The target is the Fe2OG dioxygenase domain-containing protein from *Burkholderia vietnamiensis*.

Target sequence: MNRTMVGALSNLPALERECLKILISNACKARFTSAGSCKKEASEPFFLRLNDLLAPIRSPAAKKSETGVIFKGFLPEFTHDVMIQLREEARGRREKAEVVGRQLSIKGGPRALELALTVNFRSIALMDDAFLEPTGYANYAYYEQEGSGIAPHIDSYEYPVNAILCLSHEYPRDRVYGKSALCIFNKHLKPISYFLQPGEIIVFHGESFIHYRSPLEKNEQLTILAFGLRIE

Starting binder design, a minibinder: MTYKEFAEKADKTINASYKELYKHMAKLAEKLDLEQAEDIRDILYDFIEMQEEYGEPINDSTLVQYKFLFYVEDRLEELLK

The structures and the verdicts on binding below all come from computed models of the complex; none has been measured.

## Trial 1: Gln65→Met

The mutation Gln65→Met, on helix 4 of the binder, is computed to be strongly favorable, and it becomes the incumbent. In the starting design, Gln65 packs against the target's Asn26. Met65 keeps that contact and adds the target's Leu23. A likely reason is that methionine's nonpolar side chain suits a leucine better than glutamine's polar amide does. Elsewhere, the binder's Met50 gains a contact with the target's Arg31, while the binder's Leu21 loses one with Cys19.

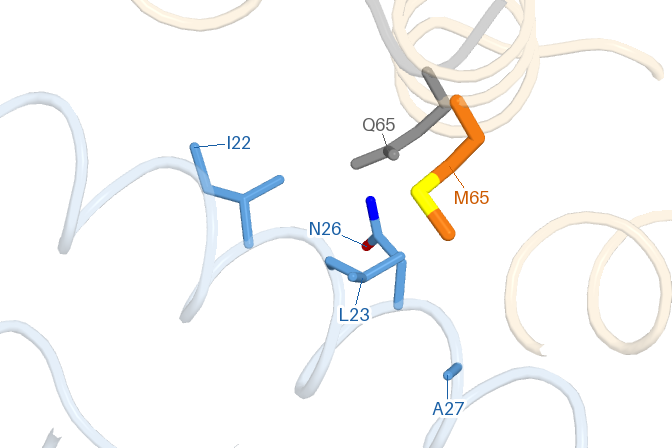
Close-up of Gln65→Met, with the old side chain in gray, the new one in orange, and the target's Ile22, Leu23, Asn26 and Ala27 in blue. These views use one predicted model apiece and draw its polar contacts as dashes; the text counts only contacts that most of the models share.

## Trial 2: Glu35→Arg/Gln36→Glu

The paired mutation Glu35→Arg/Gln36→Glu, on helix 3, is predicted to bind better than the incumbent, by a plain margin, and both changes are carried forward. Before it, Glu35 hydrogen-bonds to the target's Asn2 and Gln36 packs on Met5. Afterward, Arg35 has no lasting contact with the target, whereas Glu36 packs against Gly7, Ala8 and Leu9 and its side chain hydrogen-bonds to the backbone of Ala8 and Leu9. The binder's Asp39 loses its packing on Arg49. The new contacts at position 36 may account for the gain, but the two mutations were made together, so their shares cannot be separated.

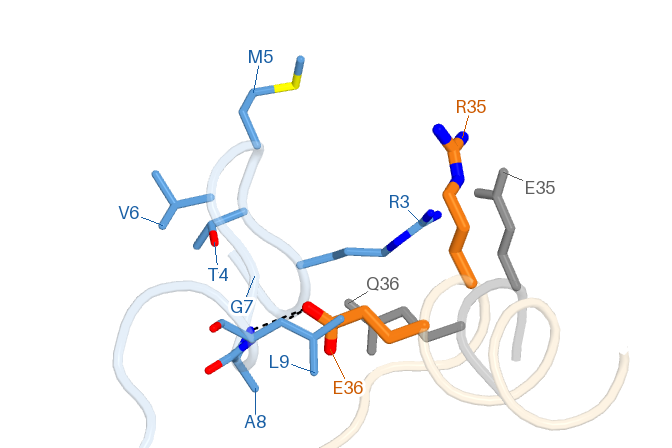
Close-up of Glu35→Arg/Gln36→Glu, with the target's Arg3, Thr4, Met5, Val6, Gly7, Ala8 and Leu9.

## Trial 3: Asp42→His

With Asp42→His, also on helix 3, the design is predicted to bind about as well as the incumbent, which stays in place. Both Asp42 and His42 pack against the target's Arg49. Around them, the binder's Arg35 forms a salt bridge with Asp52, Asp39 packs on Arg49 again, and Ile43 reaches Leu50. Histidine gives up aspartate's negative charge beside an arginine, yet keeps the contact; that, together with the small gains nearby, may be why the result is level.

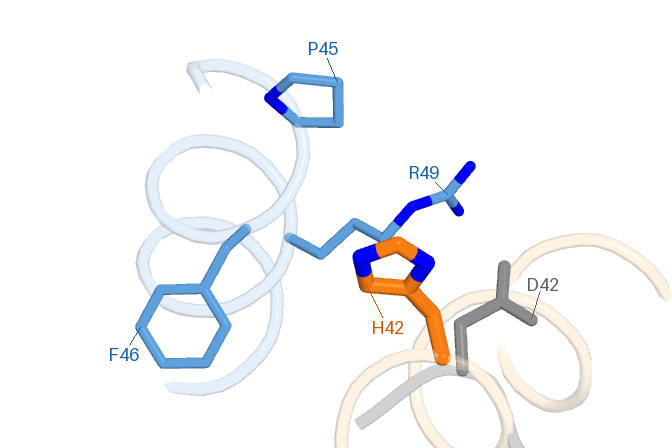
Close-up of Asp42→His, with the target's Pro45, Phe46 and Arg49.

## Trial 4: Leu28→Ser

The mutation Leu28→Ser, on helix 2, comes out far behind in the prediction, and the incumbent is kept. Leu28 packs against the target's Leu12 and Glu16. With serine there, the model no longer settles on a trustworthy placement of the binder, so there are no new contacts to compare. The probable cause is the loss of a sizeable nonpolar side chain, since serine is both small and polar.

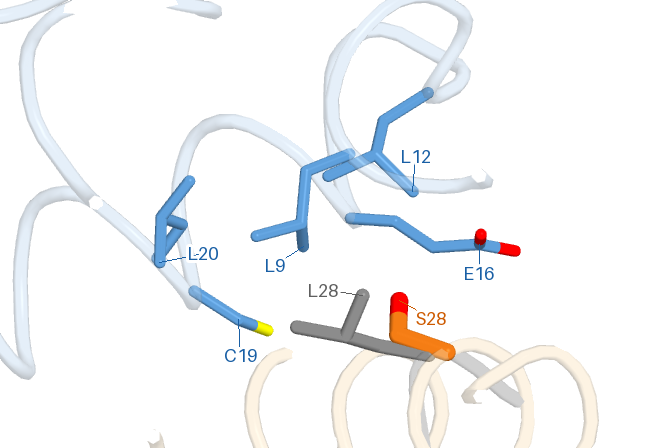
Close-up of Leu28→Ser, the variant laid onto the earlier design's pose, with the target's Leu9, Leu12, Glu16, Cys19 and Leu20.

## Trial 5: His24→Tyr

Replacing histidine with tyrosine on helix 2, His24→Tyr, is computed to be strongly unfavorable, so His24 remains. In the incumbent, His24 packs on the target's Leu15. The tyrosine variant has no reliable predicted docking arrangement. Both side chains are aromatic, but tyrosine is larger, and the extra bulk may be hard to accommodate here. The contacts alone do not settle the matter.

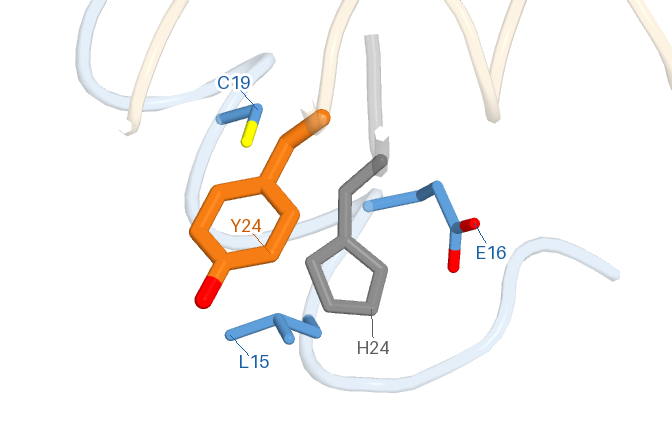
Close-up of His24→Tyr, with the target's Leu15, Glu16 and Cys19.

## Trial 6: Leu32→His/Leu44→Phe

This trial joins Leu32→His, in a loop, to Leu44→Phe, on helix 3. The pair is predicted to bind far worse than the incumbent, and neither change is kept. Leu32 makes only marginal contact with the target's Leu9, while Leu44 packs against Leu23. The model of the double variant is too uncertain to show what replaces these contacts. Histidine is more polar than leucine and phenylalanine is bulkier, so either could do harm; the trial cannot say which does.

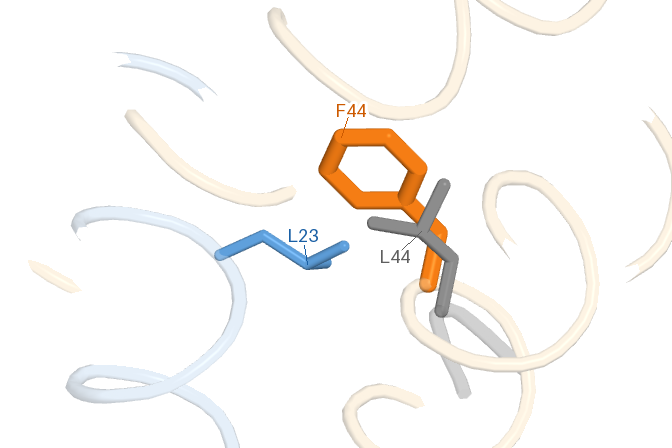
Close-up of Leu44→Phe from the pair Leu32→His/Leu44→Phe, the variant laid onto the earlier design's pose, with the target's Leu23.

## Trial 7: Glu49→Gly

Glu49→Gly, on helix 3, leaves predicted binding essentially unchanged, and the incumbent stands. Glu49 forms a salt bridge with the target's Lys40; glycine has no side chain to replace it and makes no steady contact. Meanwhile, the binder's Arg35 pairs with the target's Asp52. One salt bridge is lost and another appears, which may explain the balance. In this model, the Glu49 pairing looks dispensable.

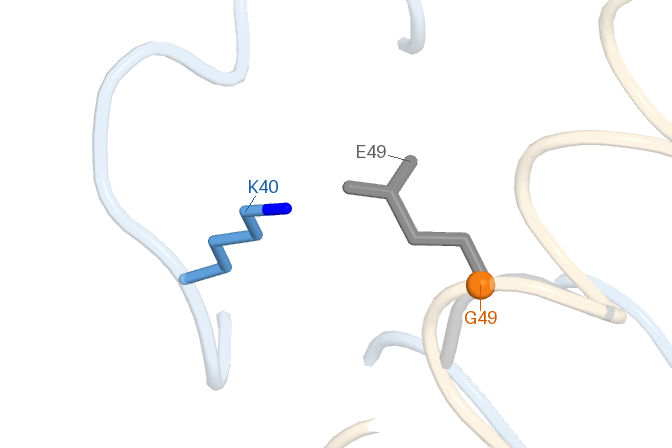
Close-up of Glu49→Gly, with the target's Lys40.

## Trial 8: Met50→Asp/Met65→Gln

The combination Met50→Asp/Met65→Gln, on helices 3 and 4, comes out plainly behind in the prediction, and both methionines stay. Met50 packs on the target's Ala30, Arg31, Lys39 and Lys40, but Asp50 retains only Ala30. Met65 packs on Leu23 and Asn26, while Gln65 has only fleeting contact with Ile22, Leu23 and Asn26. A shorter side chain at 50 and a more polar one at 65 both plausibly reduce packing. The second change reverses the mutation of trial 1, so it probably contributes, but the cost of Met50→Asp is not isolated.

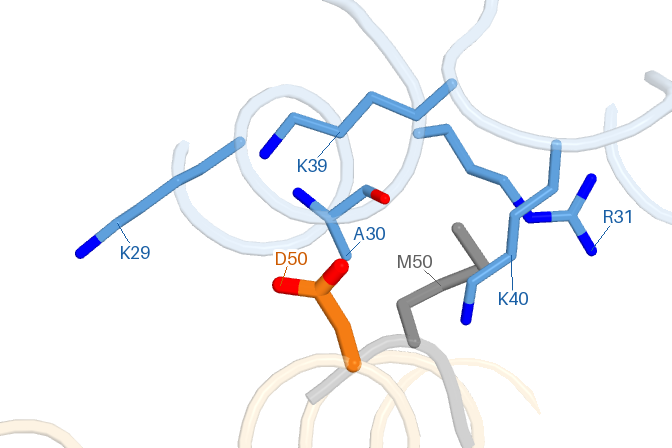
Close-up of Met50→Asp from the pair Met50→Asp/Met65→Gln, with the target's Lys29, Ala30, Arg31, Lys39 and Lys40.

## Trial 9: Leu28→Ala

Leu28→Ala returns to the helix 2 position of trial 4 and is predicted to bind far worse than the incumbent, which is retained. The contacts at stake are again those of Leu28 with the target's Leu12 and Glu16, and again no dependable placement emerges. Alanine is nonpolar but much smaller than leucine, which suggests that nonpolar character without enough size does not suffice here.

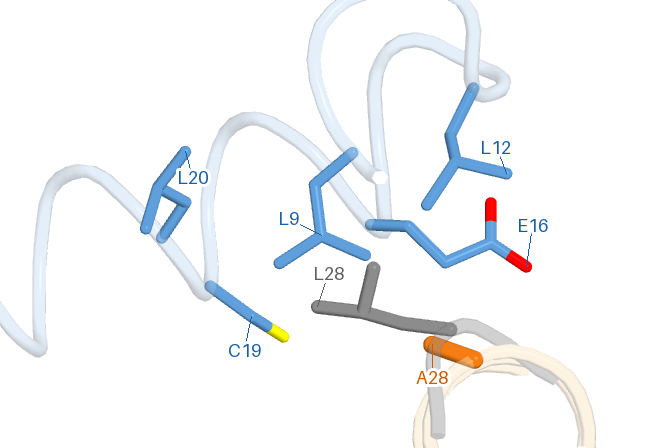
Close-up of Leu28→Ala, with the target's Leu9, Leu12, Glu16, Cys19 and Leu20.

## Trial 10: Asp46→Thr

On helix 3, Asp46→Thr is computed to be strongly unfavorable, and the incumbent keeps its aspartate. Asp46 packs on the target's Arg31 and Phe46 and forms a salt bridge with Arg31. Thr46 holds only the Phe46 contact, most likely because threonine carries no charge to pair with the arginine. The binder also shifts on the target: its Leu28 gains Leu20, while Glu36 loses its packing on Gly7 and its hydrogen bond to the backbone of Ala8, and Glu49 loses its salt bridge with Lys40.

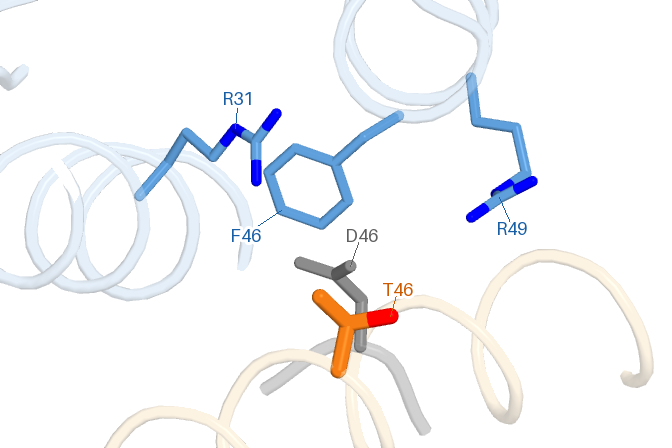
Close-up of Asp46→Thr, with the target's Arg31, Phe46 and Arg49.

## Trial 11: Phe47→Asn

Phe47→Asn, one position further along helix 3, comes out far behind in the prediction and is not adopted. Phe47 packs against the target's Asn26 and Ala30. No firm binding arrangement is predicted with asparagine in its place. Asparagine is smaller and polar, so the likely loss is the broad nonpolar surface of the aromatic ring.

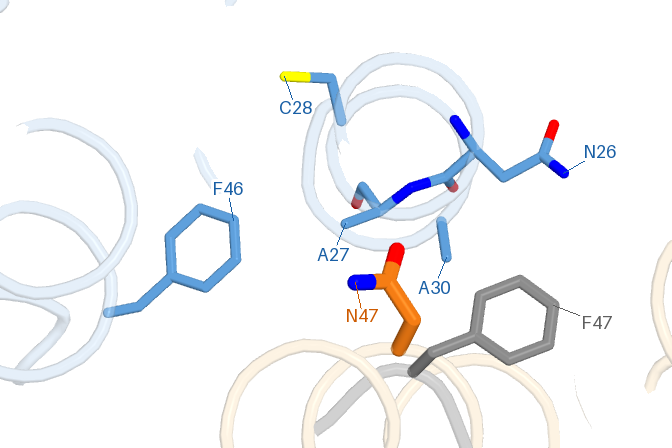
Close-up of Phe47→Asn, the variant laid onto the earlier design's pose, with the target's Asn26, Ala27, Cys28, Ala30 and Phe46.

## Trial 12: Leu28→Arg

A third substitution on helix 2 at this position, Leu28→Arg, is predicted to bind far worse, leaving the incumbent unchanged. Leu28 still packs on the target's Leu12 and Glu16 before the mutation, and the arginine variant yields no pose that can be trusted. Arginine is long and could in principle pair with Glu16, but its charge probably sits poorly beside Leu12. Size alone, then, does not replace leucine.

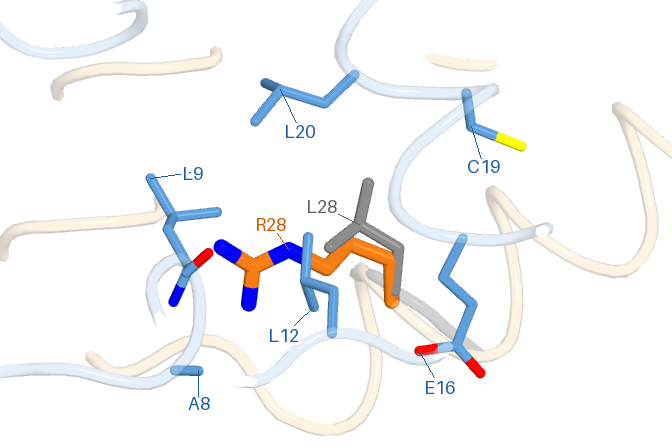
Close-up of Leu28→Arg, the variant laid onto the earlier design's pose, with the target's Ala8, Leu9, Leu12, Glu16, Cys19 and Leu20.

## Trial 13: Ile43→Arg

Ile43→Arg, on helix 3, is computed to be strongly unfavorable, so Ile43 stays. The isoleucine packs on the target's Leu23, Phe46 and Arg49. With arginine, the modelled complex loses any well-defined arrangement. The new side chain brings a positive charge to a largely nonpolar site that also holds the target's own Arg49, so repulsion and poor packing are both plausible causes.

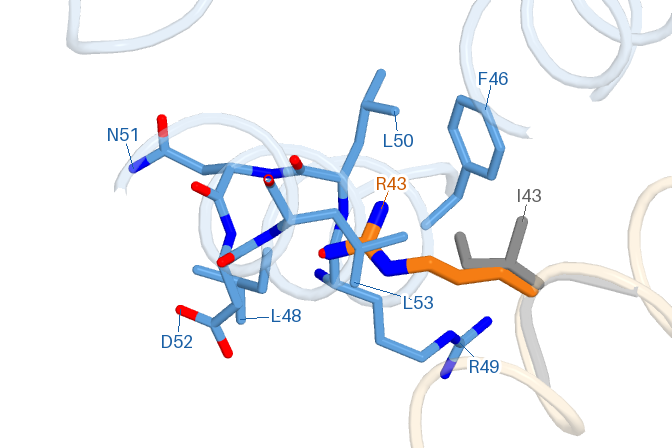
Close-up of Ile43→Arg, the variant laid onto the earlier design's pose, with the target's Phe46, Leu48, Arg49, Leu50, Asn51, Asp52 and Leu53.

## Trial 14: Glu56→Asp

The loop mutation Glu56→Asp makes no appreciable difference to predicted binding, and the incumbent is retained. Glu56 forms a salt bridge with the target's Lys39. Asp56 has the same charge but makes no steady contact, perhaps because its side chain is shorter. Losing this pairing appears to cost little in the prediction.

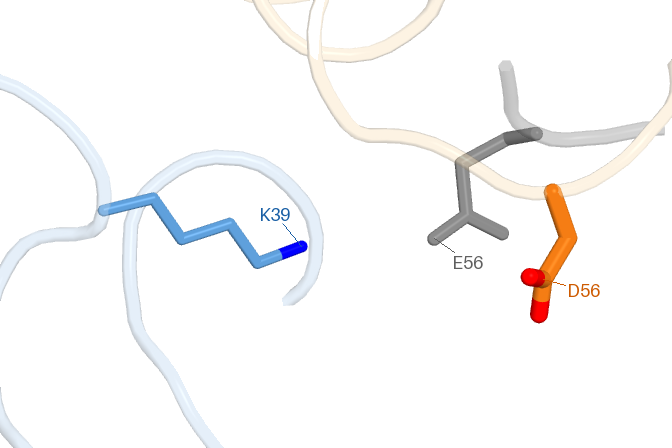
Close-up of Glu56→Asp, with the target's Lys39.

## Trial 15: Met25→Gln

Met25→Gln, on helix 2, is predicted to bind better than the incumbent, by a plain margin, and takes its place. Both Met25 and Gln25 pack on the target's Cys19, so the direct contact does not explain the gain. Elsewhere, the binder's Leu21 regains Cys19, Arg35 forms a salt bridge with Asp52, and the backbone of Ser61 hydrogen-bonds to Asn26. These additions may help together, though the Arg35 pairing also appears in trials 3 and 7 without a net gain.

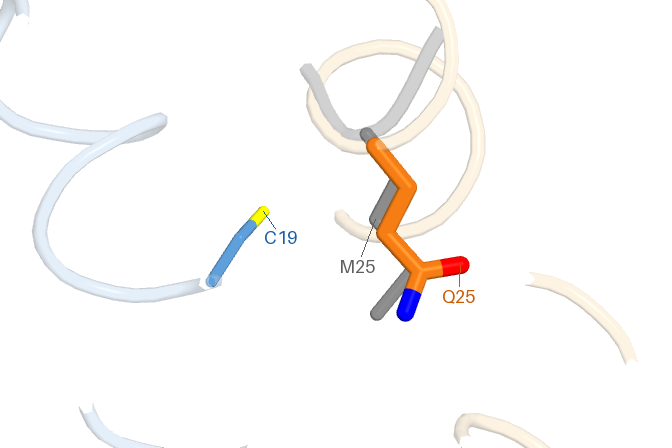
Close-up of Met25→Gln, with the target's Cys19.

## The final design

The overall best is the design from trial 15, which carries Met25→Gln, Glu35→Arg, Gln36→Glu and Gln65→Met. It is predicted to bind far better than the starting design.

Final binder sequence: MTYKEFAEKADKTINASYKELYKHQAKLAEKLDLREAEDIRDILYDFIEMQEEYGEPINDSTLVMYKFLFYVEDRLEELLK

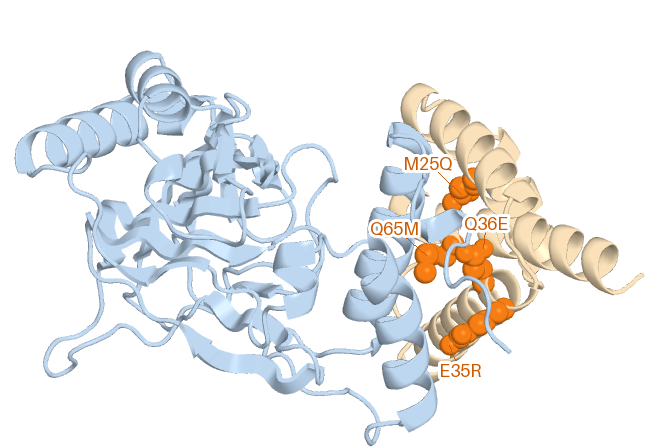
The whole final complex, with the target in pale blue, the binder in pale orange, and the side chains that differ from the start shown as orange spheres.

## What this target wants from a binder

The predictions favor a nonpolar core flanked by well-placed charges. Leu28 is the most thoroughly tested position: serine, alanine and arginine all fail in the model, so it appears to need a side chain that is both nonpolar and large enough to cover the target's Leu12 and Glu16. Ile43 and Phe47 also favor nonpolar side chains, against Leu23, Phe46 and Arg49 in one case and Asn26 and Ala30 in the other. At position 65, methionine is preferred to glutamine for packing near Leu23 and Asn26.

Polar residues also have their places. Asp46 seems to matter for its charge opposite Arg31. Glu36 fits the stretch from Gly7 to Leu9, although its benefit was seen only alongside Glu35→Arg. Gln25 is favored over methionine beside Cys19, for reasons the contacts leave open. His24 is preferred to tyrosine near Leu15.

Not every salt bridge carries equal weight: those of Glu49 with Lys40 and Glu56 with Lys39 can be lost at little predicted cost, and histidine can stand in for Asp42 beside Arg49. What to avoid is a polar, charged or undersized side chain at Leu28, arginine at Ile43, asparagine at Phe47, and loss of the charge at Asp46. Caution is also sensible at Leu32, Leu44 and Met50, where changes made in pairs came out behind but the responsible mutation remains uncertain.